Interviewer: The target is a MarR family transcriptional regulator.

Its sequence is: MKPLTESDRRFIERLGLQAQSEGFSRIAGQIWATLIVSDEPVSSSQLVDTLRVSKASVSTNTCFLERLGIVERRSIPGERQDFFAIRPHPYAALVEGQMKRLEARKEVIAEAKATITNEQTLAKLADLDQFYTLYYESSKDLLKQLRCQIRDHKT

The starting design, a 66-residue minibinder, is: SIFKSRKKRHKFVILMLYLDIAERALAAADDEDDDDDTDEERRAFRQEASNIMSFALSELVKLLNS

Predicted starting complex, target first:
């Protein structure tokens, strides 16, 4: 792991505080920032040393970031500890996962509309389906922008 | 309307993503057996998910009223 610059350390602190203001763990935000500024995967012990936090905190917060799909865990042959890195294109992947879950919800609604006959229930299902349609189309617009940024970055 | 502005639409999606994250985190916490490290750690995890949800709902109200 390369030495962190003063700008890197400030970014790590600032992102931790911002995450905390949004309800996330401050340490999760700091781990996320550390992985952003690192050129290579970072081990659990390097996170402990860099952030001056417990092994338990690193374990809990890396697990949380991995479940979000932002961070991937890597095992290196011959190494006992885990290494962590930002996933390729993690923000597009987050939006894609959200859209897949919306598709599944709309299928459940479609099945219900095929069998339910109560008019008040059908009206509520139509409202929910309209909300999910707006949500889905807005997510698609964001995903398109994220994918354009990926292409522009490569050129 | 939020759906006419690209910036507002993107903010809406991000806030809805926060809600999705919180909901999935709560579901994962409820599925784990009690084997786990401590009841206190489990409570802290649930509190974090609740805090994210409260933040996102507050921001959605502001966005929808703008």
């Amino acid at each position: 792991m390369k030495p962190l610059t003063e700008s890197d350390r400030r970014f790590i602190e600032r992102l931790g505080l911002q995450a905390q203001s949004e309800g996330f763990s401050r340490i999760a935000g700091q781990i996320w920032a550390t992985l952003i500024v690192s050129d290579e995967p970072v081990s659990s012990s390097q996170l402990v040393d860099t952030l001056r936090v417990s092994k338990a905190s690193v374990s809990t917060n890396t697990c949380f970031l991995e479940r979000l799909g932002i961070v991937e865990r890597r095992s290196i042959p011959g190494e006992r500890q885990d290494f962590f890195a930002i996933r390729p294109h993690p923000y597009a992947a987050l939006v894609e996962g959200q859209m897949k879950r919306l598709e599944a919800r709309k299928e459940v609604i479609a099945e219900a509309k095929a069998t339910i006959t109560n008019e008040q229930t059908l009206a509520k299902l139509a409202d929910l389906d309209q909300f999910y349609t707006l949500y889905y189309e807005s997510s698609k617009d964001l995903l398109k922008q994220l994918r354009c940024q990926i292409r522009d970055h490569k050129t | 309307s939020i759906f006419k502005s690209r910036k507002k639409r993107h903010k809406f999606v991000i806030l809805m993503l926060y809600l999705d994250i919180a909901e999935r985190a709560l579901a994962a916490a409820d599925d784990e057996d009690d084997d786990d490290d401590t009841d206190e750690e489990r409570r802290a995890f649930r509190q974090e998910a609740s805090n994210i949800m409260s933040f996102a709902l507050s921001e959605l109200v502001k966005l929808l009223n703008s």

Where do they meet?

Designer: The binder's two helices lie across a mostly helical site that includes the target's G23–S25 loop, the stretch around F64 and R67, and helices bearing L94 to R105 and F131 to Q145. Every structure and binding outcome here is computed rather than measured.

Interviewer: The binder's H10, in helix 1, hydrogen-bonds to target D141 and rests against L142 and Q145. Does H10Y make the association less stable?

Designer: Yes, it is predicted to be less stable, so histidine stays. The mutant cannot be placed reliably, leaving its contacts unknown. Tyrosine may be too long to preserve that hydrogen bond.

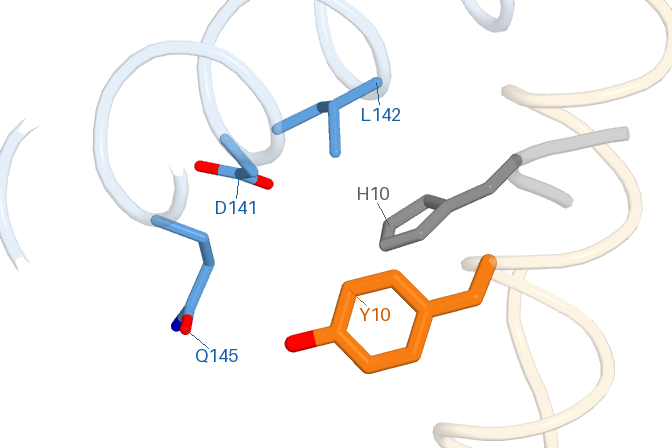
H10Y beside target D141, L142 and Q145, with the old side chain gray, the new one orange and target residues blue. Each close-up shows one of several predicted models, with close polar atoms joined by dashes; the text counts only contacts that most of the models share.

Interviewer: In binder helix 2, E48 touches target F24 and hydrogen-bonds to the backbone of S25. Suppose E48M is introduced. What happens?

Designer: Predicted binding improves greatly, making this the best design so far. Methionine lies against target F24, S25 and F64, and a flexible, nonpolar chain probably suits those rings better than a carboxylate. Elsewhere, binder R6, V13 and F45 gain contacts with target D141, Q98 and C63, respectively, while binder M16 leaves target F131.

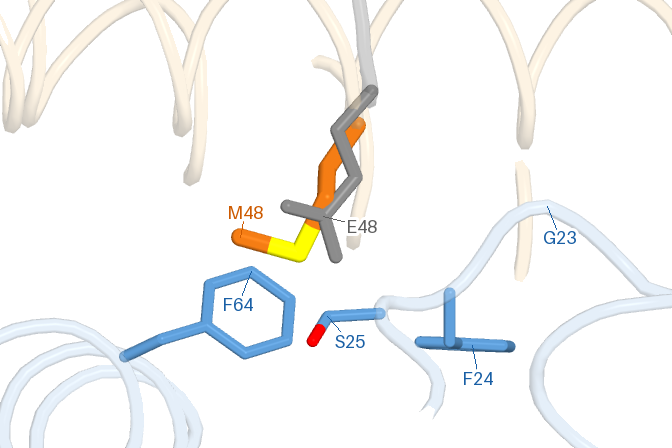
E48M with target G23, F24, S25 and F64.

Interviewer: Binder F12 sits against target F131 and Y135. Is adding F12L worth pursuing?

Designer: Not for binding, which is predicted to be about the same, so F12 remains. Leucine keeps target F131 and trades Y135 for L134, which binder R9 also reaches. A nonaromatic hydrophobic residue seems sufficient here.

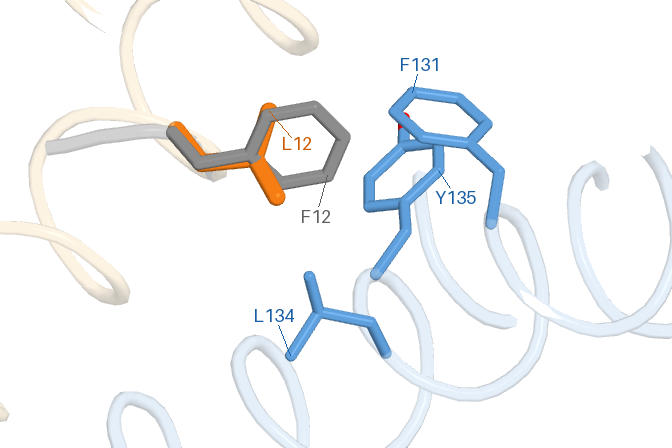
F12L with target F131, L134 and Y135.

Interviewer: F3, in the binder's opening loop, contacts target L134. Does F3V destabilize the association?

Designer: No, modelled stability is similar, and the replacement is set aside. Valine still reaches target L134, suggesting that the large ring adds little.

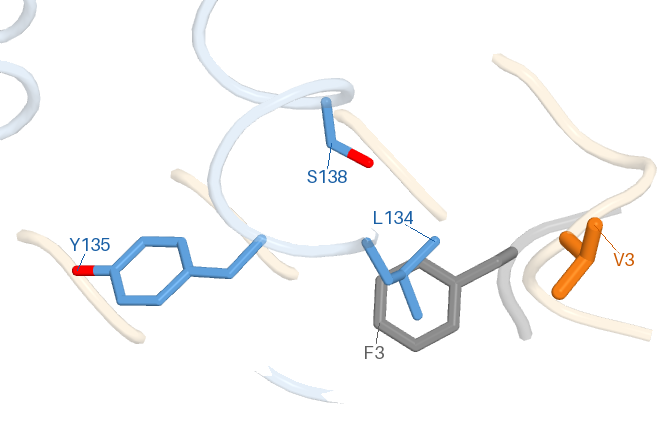
F3V with target L134, Y135 and S138.

Interviewer: Binder L17 nestles against target L94 and Q98, and binder F55 against target E22. Suppose L17S and F55A come together?

Designer: Binding is expected to weaken sharply, and neither is kept. There is no trustworthy bound arrangement to inspect. Both replacements remove nonpolar bulk, which probably costs packing, but their effects cannot be separated.

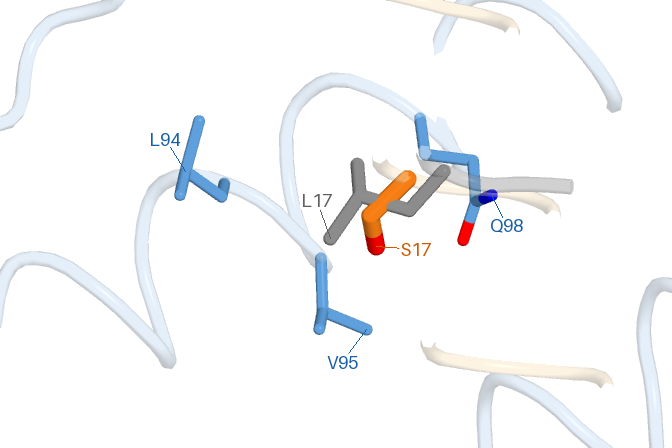
L17S, with the mutant laid onto the earlier design's pose, beside target L94, V95 and Q98.

Interviewer: In the best design so far, H10 contacts target D141 and L142, while M16 touches target Y135. Is a mutant with H10V and M16E worth pursuing?

Designer: No, it is predicted to bind far worse and is dropped. Its placement is uncertain too. Valine cannot supply histidine's hydrogen bond, and glutamate would bring charge to an aromatic patch. Either or both could be responsible.

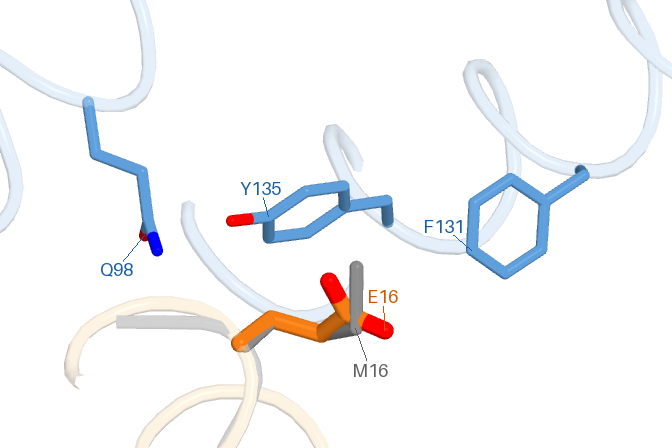
M16E with target Q98, F131 and Y135.

Interviewer: In helix 2, binder E41 grazes target T60 and C63, while binder M53 has no consistent partner. Do E41K and M53S make the association less stable?

Designer: No, computed stability rises, and this becomes the best design so far. Lysine settles more firmly against target T60 and C63, while serine also lacks a partner. Lysine's longer hydrocarbon stem may help, though neither replacement is tested alone.

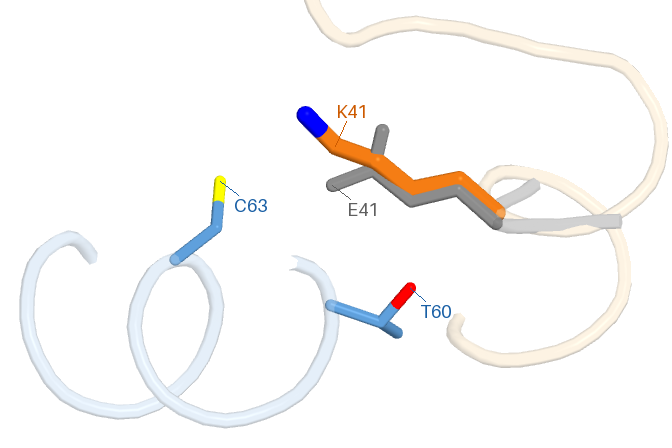
E41K with target T60 and C63.

Interviewer: Binder Y18 lies against target E22 and F24, hydrogen-bonding to E22. What would Y18W do to binding?

Designer: The prediction is weaker binding, so tyrosine stays. Tryptophan retains target F24 but loses E22 altogether. Tyrosine probably fits because it offers both a ring for packing and a hydroxyl positioned for the carboxylate.

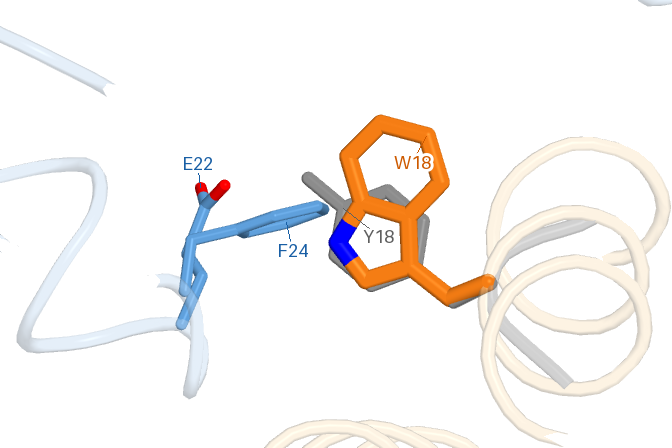
Y18W with target E22 and F24.

Interviewer: In helix 1, binder R9 touches target S138 and forms a salt bridge with D141. Is R9T worth pursuing?

Designer: Not for predicted binding, which hardly moves, so R9 is retained. Threonine keeps the contact with target S138 without the salt bridge, suggesting that this charge pair is dispensable.

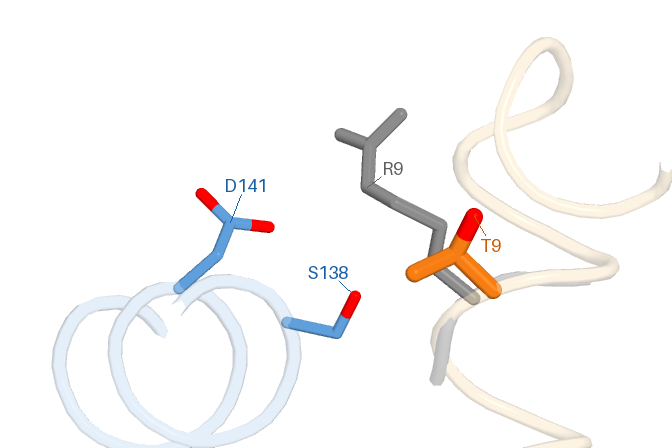
R9T with target S138 and D141.

Interviewer: D31, in the binder's connecting loop, pairs with target R67, and binder F45 covers target T60, C63 and F64. Do D31S and F45D destabilize the complex?

Designer: Yes, modelled stability falls, and both are discarded. Serine makes no lasting contact, while the new aspartate bridges to target R67 but gives up the ring's packing. Binder I21 gains target F64, and binder R24 loses its packing against target L68. Losing the ring is a plausible cause, though this mutant does not isolate it.

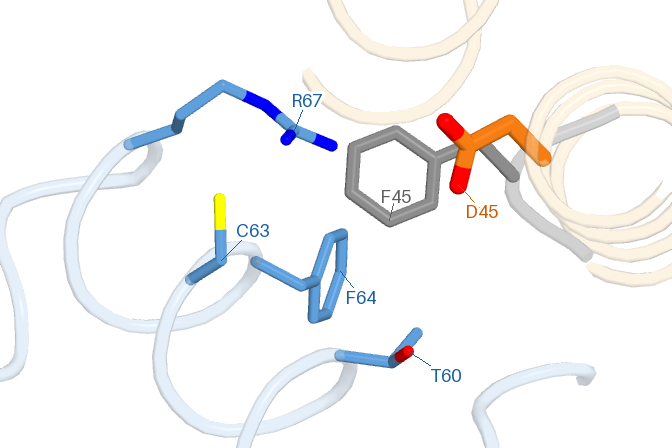
F45D with target T60, C63, F64 and R67.

Interviewer: Suppose that same binder aspartate, salt-bridged to target R67, is lengthened by D31E?

Designer: Little change in binding is expected, and D31 stays. Glutamate only brushes target R67, so this particular salt bridge probably contributes little.

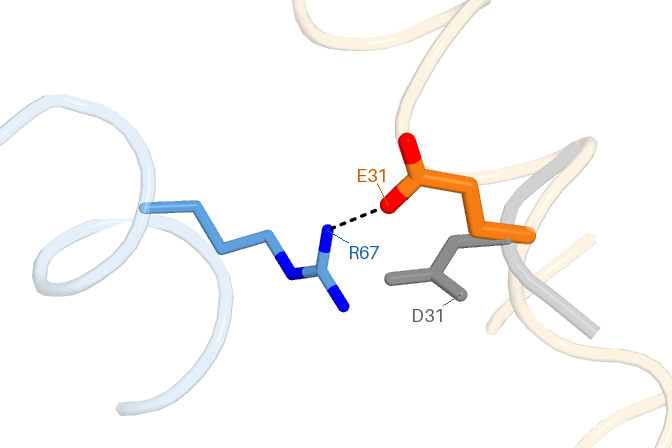
D31E with target R67.

Interviewer: Back at binder R9, which contacts target S138 and D141, is R9Y worth pursuing?

Designer: No, predicted binding is worse, so arginine remains. Tyrosine loses the salt bridge and only skims target S138, although binder M16 and R24 gain packing against target F131 and R101, respectively. Since threonine manages without the bridge, a poor fit for the bulky ring is the likelier explanation.

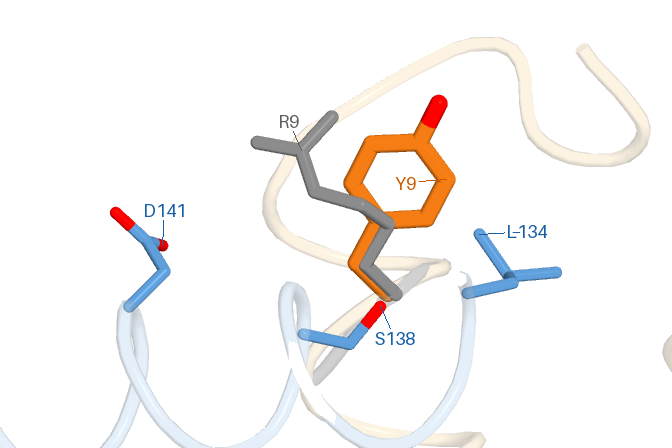
R9Y with target L134, S138 and D141.

Interviewer: Binder K41 rests on target T60 and C63, and binder F55 on target E22. Do K41H and F55Y make the association less stable?

Designer: No, computed stability is about level, and neither carries forward. Both keep their partners, histidine adds a hydrogen bond to target T60, and binder F45 reaches target R67. The new hydrogen bond may merely replace one with water.

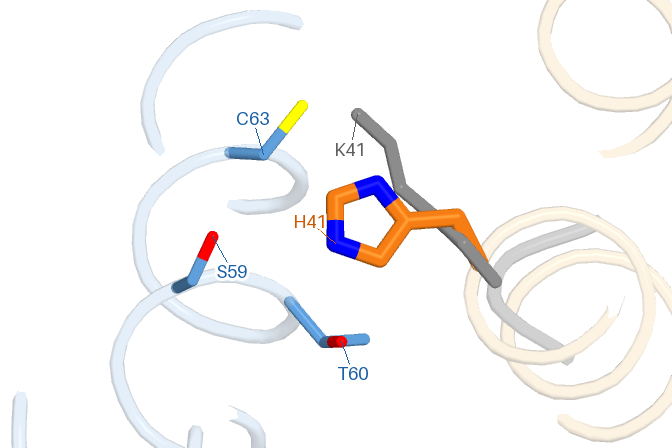
K41H with target S59, T60 and C63.

Interviewer: Suppose F55Y comes alone, altering just the ring against target E22?

Designer: Predicted binding again changes little, so phenylalanine stays. Tyrosine lies against the same residue, and its hydroxyl apparently adds nothing useful.

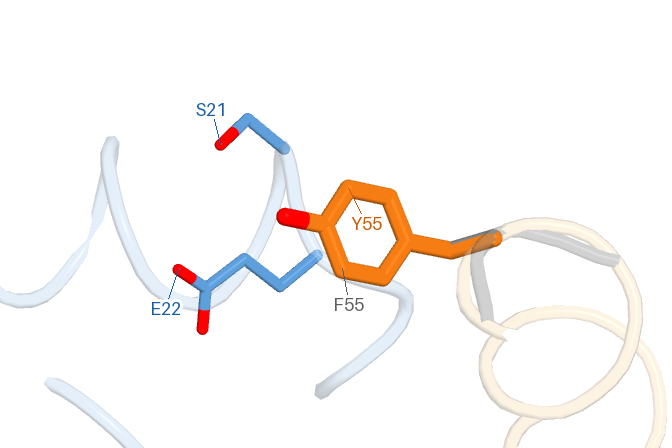
F55Y with target S21 and E22.

Interviewer: The binder's loop residue D34 forms a salt bridge with target R67. Is D34K worth pursuing?

Designer: Not for binding, which is essentially unchanged in the prediction, so D34 remains. Lysine finds no regular partner. The loop may be flexible enough to keep the like charges apart.

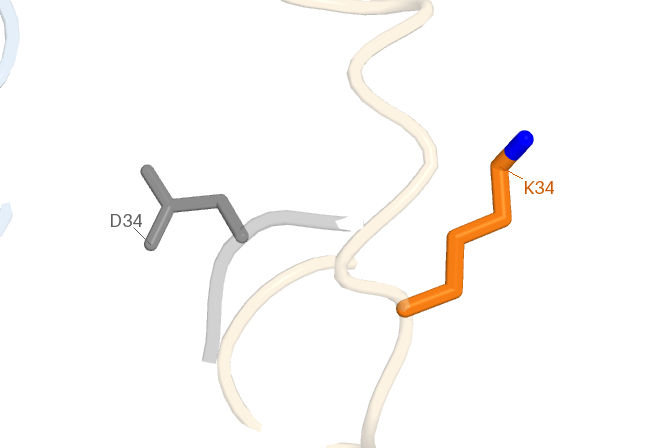
D34K, with the old binder laid onto the new pose and no target residue close enough to draw.

Interviewer: D37, in the same binder loop, has no persistent contact with the target. Does D37L make the association less stable?

Designer: No, it is predicted to become more stable, and the replacement is kept. Leucine leans against target R67, while binder D36 gains a salt bridge to that arginine. Binder K41 adds packing and a hydrogen bond with target S59, though binder R24 and A28 stop packing against target L68 and R67, respectively. Leucine may suit arginine's hydrocarbon stem while easing repulsion within a very acidic loop.

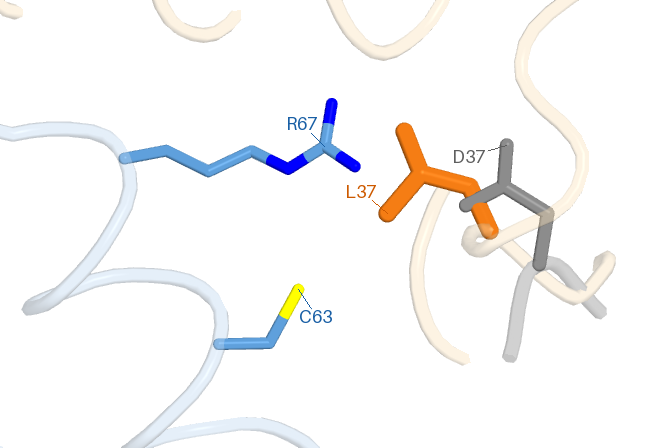
D37L with target C63 and R67.

Interviewer: Which design is best overall?

Designer: The one carrying D37L, E41K, E48M and M53S. It is predicted to bind far better than the start, with a confidently modelled interface.

Its sequence is: SIFKSRKKRHKFVILMLYLDIAERALAAADDEDDDDLTDEKRRAFRQMASNISSFALSELVKLLNS

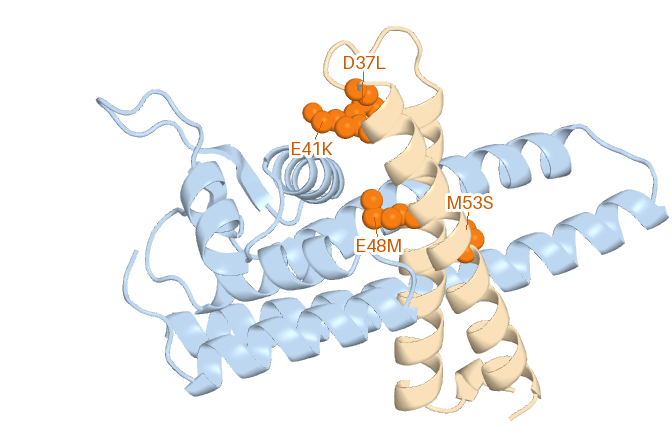
The whole final complex, with the target pale blue, the binder pale orange and side chains that differ from the start as orange spheres.

Interviewer: What does this target want from a binder?

Designer: The predictions favor nonpolar side chains at binder position 48, beside target S25 and F64, and at 37, against target R67. They also favor keeping binder H10 and Y18, which combine packing with hydrogen bonds to target D141 and E22, respectively. Paired replacements suggest, less firmly, hydrophobic residues at binder positions 16, 17, 45 and 55, and lysine or histidine at 41 alongside serine at 53. Binder D20 and E23 pair with target R101 and R105, but their importance is untested.

Binder positions 3 and 12 accept smaller hydrophobic residues, and the salt bridges from 9, 31 and 34 seem individually expendable. The predictions argue against tyrosine at 9 or 10, tryptophan at 18 and, more tentatively, acidic or very small residues in place of the helices' hydrophobic contacts.